# Fitting a Minibinder to the Sarcosine Oxidase Gamma Subunit

A phenylalanine carried on a loop marked one side of the binding site on sarcosine oxidase gamma subunit SoxG 2. The rest of the site was built from strands, other loop residues and a short stretch of helix. Variants of a 70-residue minibinder were ranked against this target, each mutation being made on the best design so far, called the current lead. All structures and binding effects described here were predicted, and none was measured.

Target sequence: MPDLPQHRPVLAGARYSGMAAAGLRLEALPEGHLLHVLGTIEPAALAAELVKAGFTNSSIRKAGFRQWFVAGDEPLIPSGLEGLTAAIAGKAFVMDQSHGRVRIGVSGRSSRLLLSKGTAVDLDPTVFPEGQSAMTMVGHISVQIVRTGDDSFELTVLRSFGESLWDELTHMAESAEKDSA

Starting binder sequence: GLSREEEFIRALRQLMEWLFKNIPDEEDDEEEIKDILYNFYAGFWGVIDEDEEEIKEALLEYYKEWKENR

Folding the sequences together gives this model.
């Protein structure tokens, strides 16, 4: 592996609270880990191998044909990645993208309303259950939306668009707050 | 010695060649291949890019050339 440049986090823990705080919260999530998996491995098998490799607080999110993101808040442990790579060899290829993408949390009573202003994905709980993901646009920015709870979502975006997405979300939130006053 | 930019380009090339080896030879849906290549390319460093579709086409051409000359 070549010597790589020093990584600098793009959002550095940015936060936003609006609409009486409980209504909407935006949060730059910890960089943690984000693995990109390509292959024929079944998600259930991948989940089992993740646990064996020490990724007990990670979630698997479909990222496209034969592709998954594996993400969590805990920092990547190199031996865990090595173990996973060996365990799924022949079935899947895995690459560390922990520094190439960022995650933004969107939560609160107004989270679905806010996101619906920016994306065409139907976020109704009856068709977008917890754990569901979708690859879509928010504004003009490609993101993966994942529903993580009753009123909580994560947006995953390329590092280079992280600031732009943050600005778009905060602008949408400020506009919604003004309309409610 | 190599500049930081030269080291980055070398690392990206090595990564893309590792990825190429992991696309099954029988995979021939070019839109799916472009999607795979772009998602790994863009996610490697989060590199700012001008045109996603132009990059997808260039990556597909690079993959085809690599596959033909390996």
């Amino acid at each position: 592996m070549p010597d790589l440049p020093q990584h600098r986090p793009v959002l550095a823990g940015a936060r936003y609270s609006g609409m009486a705080a409980a209504g909407l919260r935006l949060e730059a999530l910890p960089e943690g880990h984000l693995l990109h998996v390509l292959g024929t491995i079944e998600p259930a098998a991948l989940a089992a191998e993740l646990v064996k490799a020490g990724f007990t607080n990670s979630s698997i999110r479909k990222a496209g044909f034969r592709q998954w993101f594996v993400a969590g808040d805990e920092p990547l442990i190199p031996s865990g990645l090595e173990g996973l790579t060996a365990a799924i060899a022949g079935k899947a290829f895995v690459m560390d993208q922990s520094h190439g993408r960022v995650r933004i949390g969107v939560s609160g009573r107004s989270s679905r309303l806010l996101l619906s202003k920016g994306t065409a994905v139907d976020l109704d709980p009856t068709v977008f259950p917890e754990g569901q993901s979708a690859m879509t646009m928010v504004g003009h920015i490609s993101v993966q939306i994942v529903r993580t709870g009753d009123d909580s979502f994560e947006l995953t975006v390329l590092r280079s668009f992280g600031e732009s997405l943050w600005d778009e979300l905060t602008h949408m939130a400020e506009s919604a707050e003004k309309d409610s006053a | 010695g190599l500049s930081r930019e030269e080291e980055f380009i070398r690392a990206l090339r090595q990564l893309m060649e590792w990825l190429f080896k992991n696309i099954p030879d029988e995979e021939d849906d070019e839109e799916e291949i472009k999607d795979i290549l772009y998602n790994f390319y863009a996610g490697f460093w989060g590199v700012i890019d001008e045109d996603e579709e132009e990059i997808k086409e260039a990556l597909l051409e690079y993959y085809k050339e690599w596959k033909e000359n390996r």

## Helix 1 and the loop after helix 2

In trial 1, A11→L, applied to the starting design, yielded a binder predicted to be far looser. The alanine, in helix 1, had rested against target P2, whereas the leucine variant could not be placed reliably on the target. The larger side chain may have fitted poorly in this arrangement, but there were no dependable contacts to confirm it.

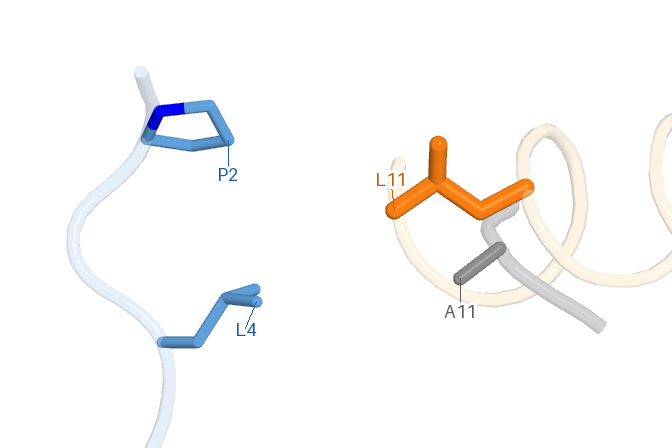
Binder A11→L near target P2 and L4, with the old side chain gray, the new one orange and the target's residues blue. Here and below, any dashes link polar atoms that lie close in one sampled model; the text follows the consensus of the predictions, so the two can differ.

Introducing I48→F in trial 2 sharply lowered the predicted affinity. The isoleucine, in the loop after helix 2, had only grazed target S160, yet no trustworthy complex emerged with phenylalanine. A lightly engaged position does not necessarily have spare room, and the rigid ring was perhaps too bulky. The starting design remained the current lead.

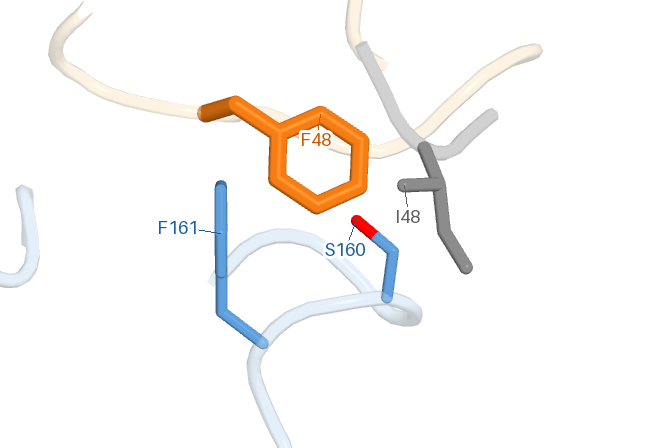
Binder I48→F, laid onto the earlier design's pose, with target S160 and F161.

## The start of helix 2

Trial 3 assessed the E32→D variant, whose computed binding was stronger than that of the current lead. Both side chains lay against target F65, so the contacts did not explain the gain. Aspartate keeps the charge with one less methylene group and may have had less freedom to lose on binding. The mutation was carried forward.

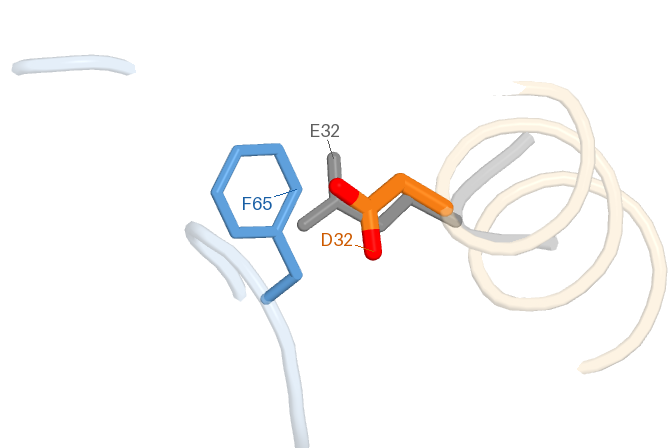
Binder E32→D beside target F65.

## The margins of the interface

In trial 4, G46→E yielded a binder predicted to be about equivalent to the current lead. The loop glycine had hydrogen-bonded through its backbone to target S160, while the glutamate leaned on target R159 in a shifted complex. Binder V47 lost its contact with target S160, and binder I36 gained one with target Q67. These exchanges apparently balanced, and glycine was retained.

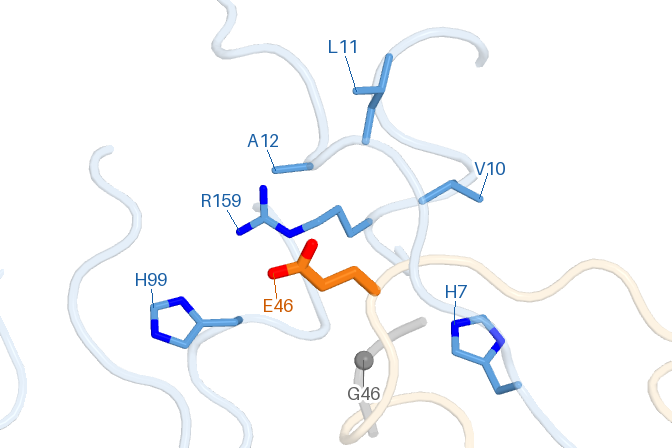
Binder G46→E, with the old binder laid onto the new pose, among target H7, V10, L11, A12, H99 and R159.

Introducing R4→M in trial 5 kept the modelled affinity about the same. Neither side chain, early in helix 1, made a lasting contact with the target, which suggested that the arginine's positive charge was dispensable. The current lead was unchanged.

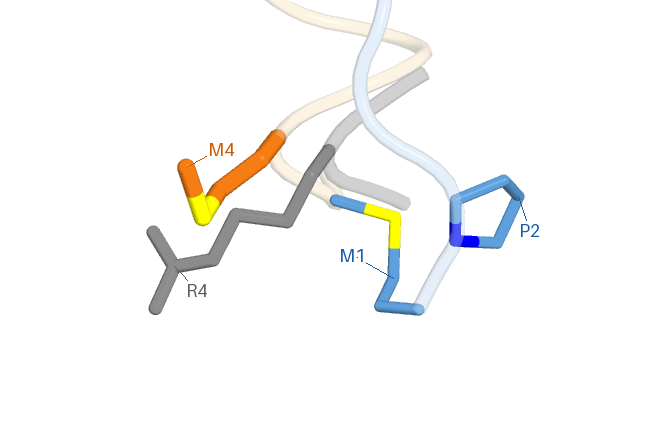
Binder R4→M with target M1 and P2.

The N22→L variant was assessed in trial 6, and its predicted binding was far weaker. The asparagine, late in helix 1, had lain against target F93, but with leucine the binder found no convincing position. Although leucine ordinarily suits an aromatic neighbour, the asparagine's shape or polarity may have supported this end of the helix. The mutation was dropped.

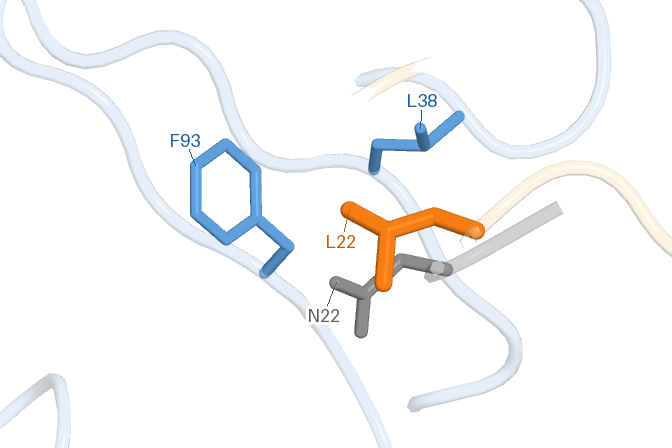
Binder N22→L with target L38 and F93.

In trial 7, R4→E gave a binder expected to be looser than the current lead, and it was set aside. Position 4 still had no stable target partner, and a new backbone hydrogen bond between binder G46 and target R159 did not explain a loss. Since methionine had been tolerated, the likelier cause was added negative charge on an already acidic binder.

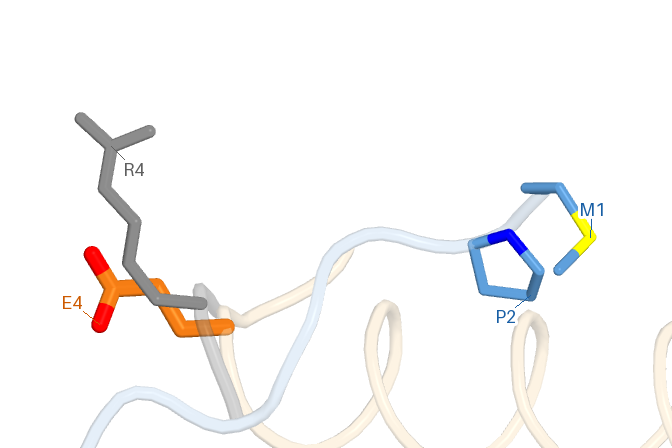
Binder R4→E with target M1 and P2.

## The middle of helix 2

Introducing N39→S in trial 8 greatly lowered the computed affinity. The asparagine had made a backbone hydrogen bond to target R101, whereas serine bonded to target H36 and the binder shifted. Binder D35 lost its hydrogen bond to target Q67, and binder L19 and N22 left target F93. New contacts from binder L15, W18 and I48 to target F93, A92 and F161, respectively, seemingly could not compensate. Asparagine stayed.

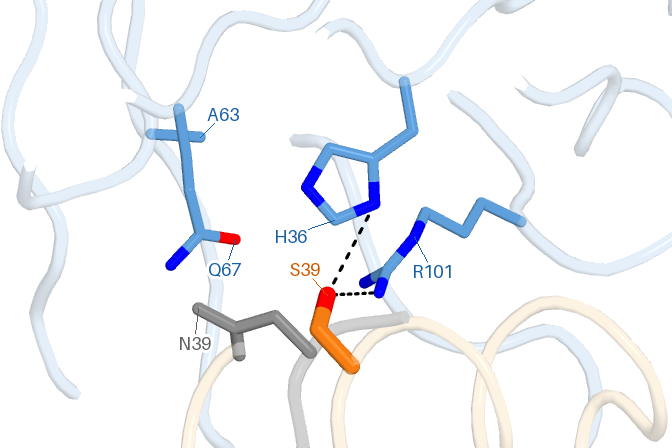
Binder N39→S among target H36, A63, Q67 and R101.

Trial 9 examined I36→Q, and predicted binding was far weaker than that of the current lead. The isoleucine had nestled against L38 on a target strand, while the glutamine variant had no reliable bound arrangement. A polar amide probably removed hydrophobic support on which this design depended, and the mutation was not kept.

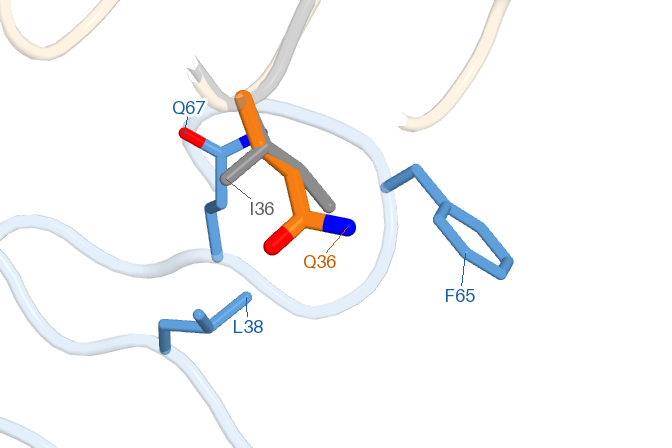
Binder I36→Q, laid onto the earlier design's pose, with target L38, F65 and Q67.

In trial 10, D35→P yielded a binder modelled as looser. The aspartate's hydrogen bond to target Q67 gave way to a glancing contact. The binder also moved, its L15 replacing its L19 and N22 on target F93 and its W18 reaching target L38 and G39. Proline lacks both a carboxylate and a backbone NH, so the lost bond or a distorted helix could have been responsible. Aspartate was retained.

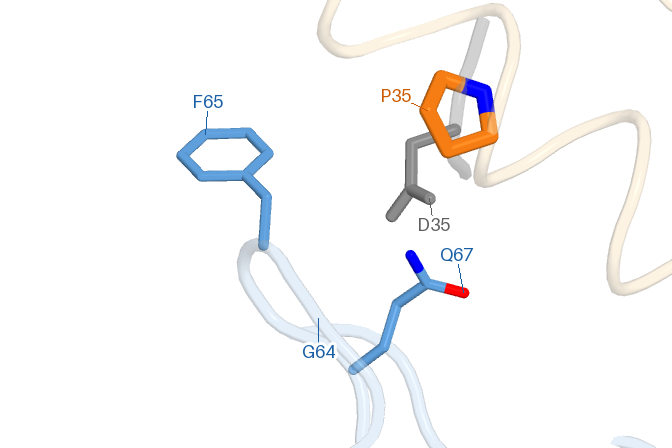
Binder D35→P with target G64, F65 and Q67.

Introducing A42→E in trial 11 steeply reduced the predicted affinity. Both residues touched target L158, but the binder shifted: its D35 lost the bond to target Q67, its Q14 and L15 replaced its L19 and N22 on target F93, and its W18 met target L38. A long, charged side chain probably suited the leucine surface less well than a methyl group. The current lead stood.

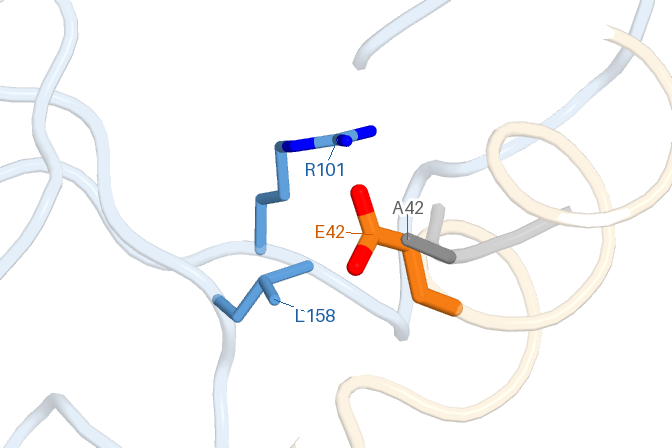
Binder A42→E with target R101 and L158.

## The loop between helices 1 and 2, and its flanks

Trial 12 assessed the D28→L variant, whose predicted binding was stronger. The loop aspartate had lacked a steady partner, whereas leucine settled against target F65, plausibly shielding the ring from water. The binder shifted, bringing its L15 to target F93 and its W18 to target L38 and G39. Binder L19 and N22 left target F93, and binder F40 lost a backbone hydrogen bond to target Q97. Similar movements had accompanied lower-ranked variants, so the new hydrophobic contact was the likelier source of the gain. D28→L joined E32→D in the current lead.

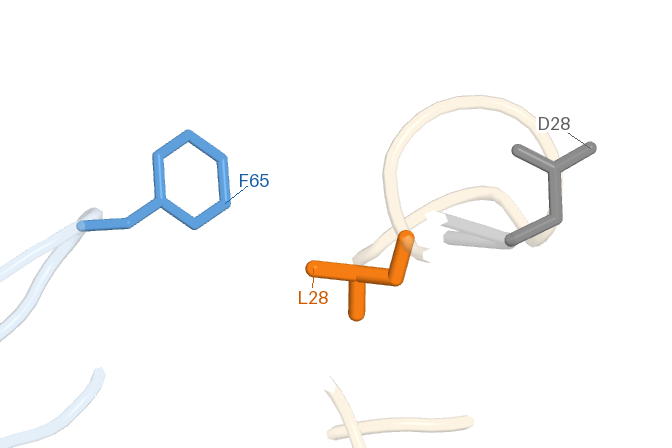
Binder D28→L beside target F65.

In trial 13, Q14→K produced a binder computed to be roughly equivalent to the current lead. Both helix 1 side chains rested on target F93, presumably through their methylene groups, leaving the chemistry of the tip less important. Glutamine was kept.

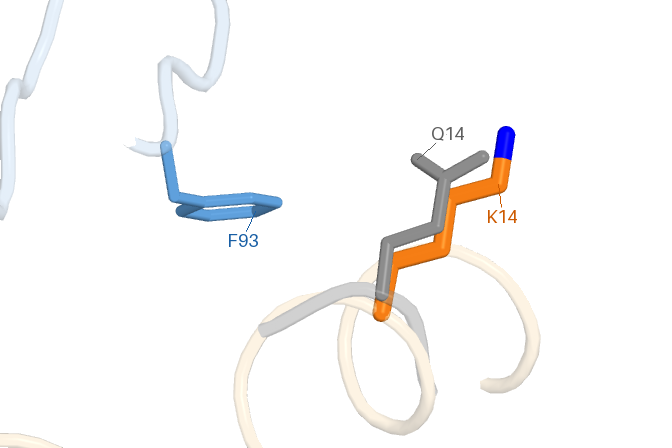
Binder Q14→K beside target F93.

Introducing I36→Q again in trial 14, now alongside binder L28, left the predicted affinity about level. Glutamine preserved the contact with target L38, added one with target Q67 and hydrogen-bonded to the backbone of target F65. Binder L15 reached target L38 and binder F40 regained its bond to target Q97, while binder I23 parted from target R66. Only D28→L distinguished this variant from that of trial 9, so the added anchor or the shifted fit had probably made glutamine tolerable. The current lead kept isoleucine.

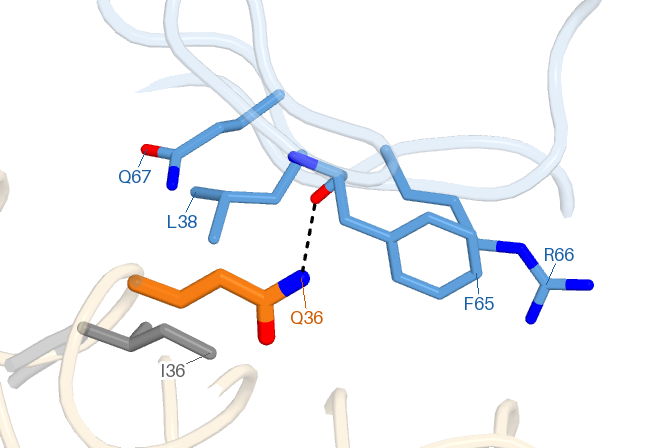
Binder I36→Q with target L38, F65, R66 and Q67.

## The end of helix 2

The G43→Y variant was examined in trial 15, and its modelled binding was far weaker. The glycine had skimmed target Q97, G100, R101 and L158. In a displaced complex, tyrosine contacted target H36, A63, F69, M135 and Q144 and made a backbone hydrogen bond to target R101. However, binder N39 lost its bond to target R101, binder A42 left target L158, and binder G46 lost its backbone pairing with target S160. Binder R4 also came close to the like-charged target R101. The ring apparently had no room where helix 2 approached the target so closely, and glycine stayed.

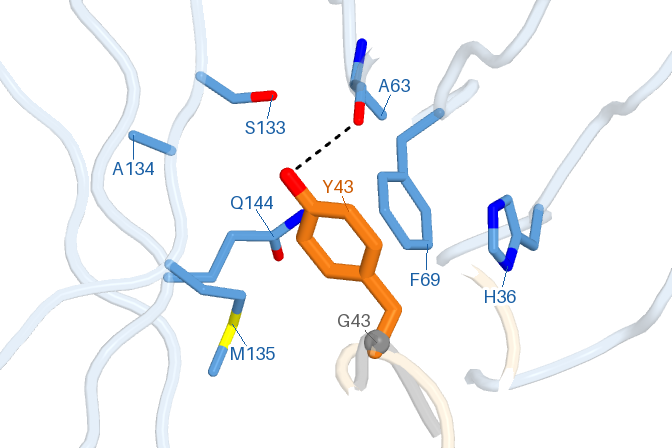
Binder G43→Y, with the old binder laid onto the new pose, among target H36, A63, F69, M135 and Q144.

In trial 16, F44→D yielded a binder predicted to be looser. The phenylalanine had pressed against target M95, whereas aspartate merely brushed target Q97. Binder G46 lost its backbone pairing with target S160 and binder V47 lost contact with the same serine, although binder E27 reached target F65. Removing the hydrophobic ring may have unsettled the adjoining binder loop. The mutation was not adopted.

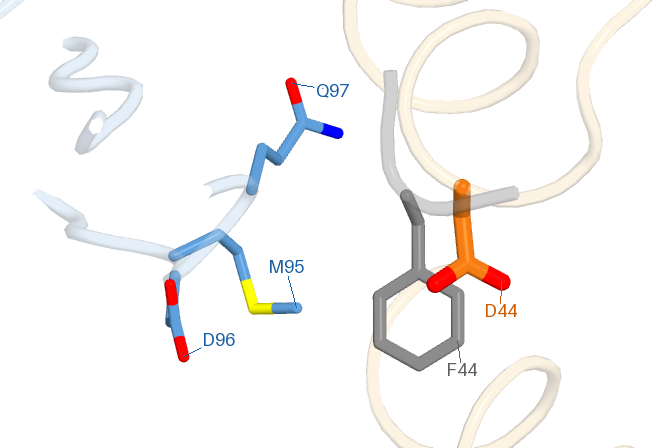
Binder F44→D with target M95, D96 and Q97.

## Helix 1 and the target strands

Introducing A11→I in trial 17 raised the predicted affinity. In the current lead, the alanine made only faint contact with target F93 and M95. Isoleucine sat against target F93, and binder N39 gained a hydrogen bond to the backbone of target A63. The added hydrophobic bulk plausibly filled a gap, and the mutation was kept. Leucine had fared very differently in trial 1, when position 11 faced target P2, but side-chain shape and background both differed, so their effects could not be separated.

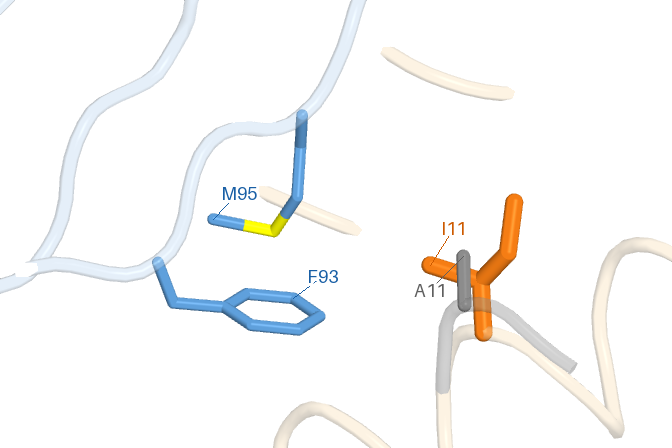
Binder A11→I with target F93 and M95.

## The whole interface

The best design overall carried A11→I/D28→L/E32→D. It was predicted to bind far better than the starting design, and its interface was modelled with confidence.

Final binder sequence: GLSREEEFIRILRQLMEWLFKNIPDEELDEEDIKDILYNFYAGFWGVIDEDEEEIKEALLEYYKEWKENR

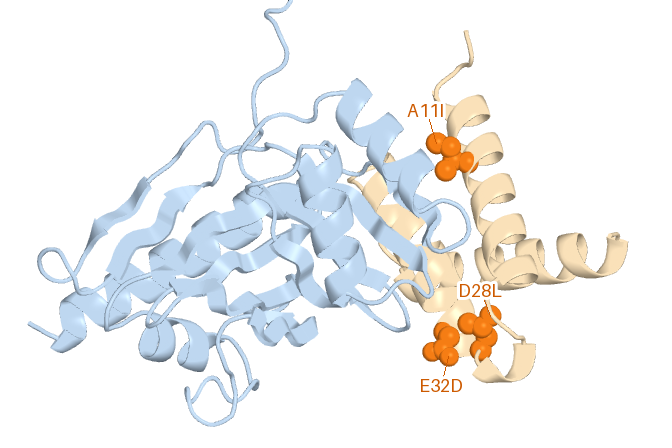
The whole final complex, with the target pale blue, the binder pale orange and the side chains of A11→I/D28→L/E32→D as orange spheres.

The predictions favored hydrophobic cover for target F93 and F65. Binder I11, Q14, L15 and W18 gathered around the former, with lysine an acceptable substitute at position 14. The latter was best served by leucine at binder position 28 and the short aspartate at 32. Binder I36 covered target L38, and binder F40 met target M95.

The favored polar contacts ran from binder D35 to target Q67 and from binder N39 to target A63, Q67, Q97 and R101. Binder E27 formed a salt bridge with target R66, and the backbone of binder G46 paired with target R159 and S160. Where helix 2 passed target L158, the models preferred small residues, alanine at 42 and glycine at 43.

The predictions argued against acidic replacements at binder positions 4, 42 and 44, aromatic rings at 43 and 48, proline at 35, serine at 39 and leucine at 11 and 22. Each preference belonged to the background in which it was tested: glutamine at 36 was predicted to be very costly before leucine occupied position 28, and about neutral afterwards.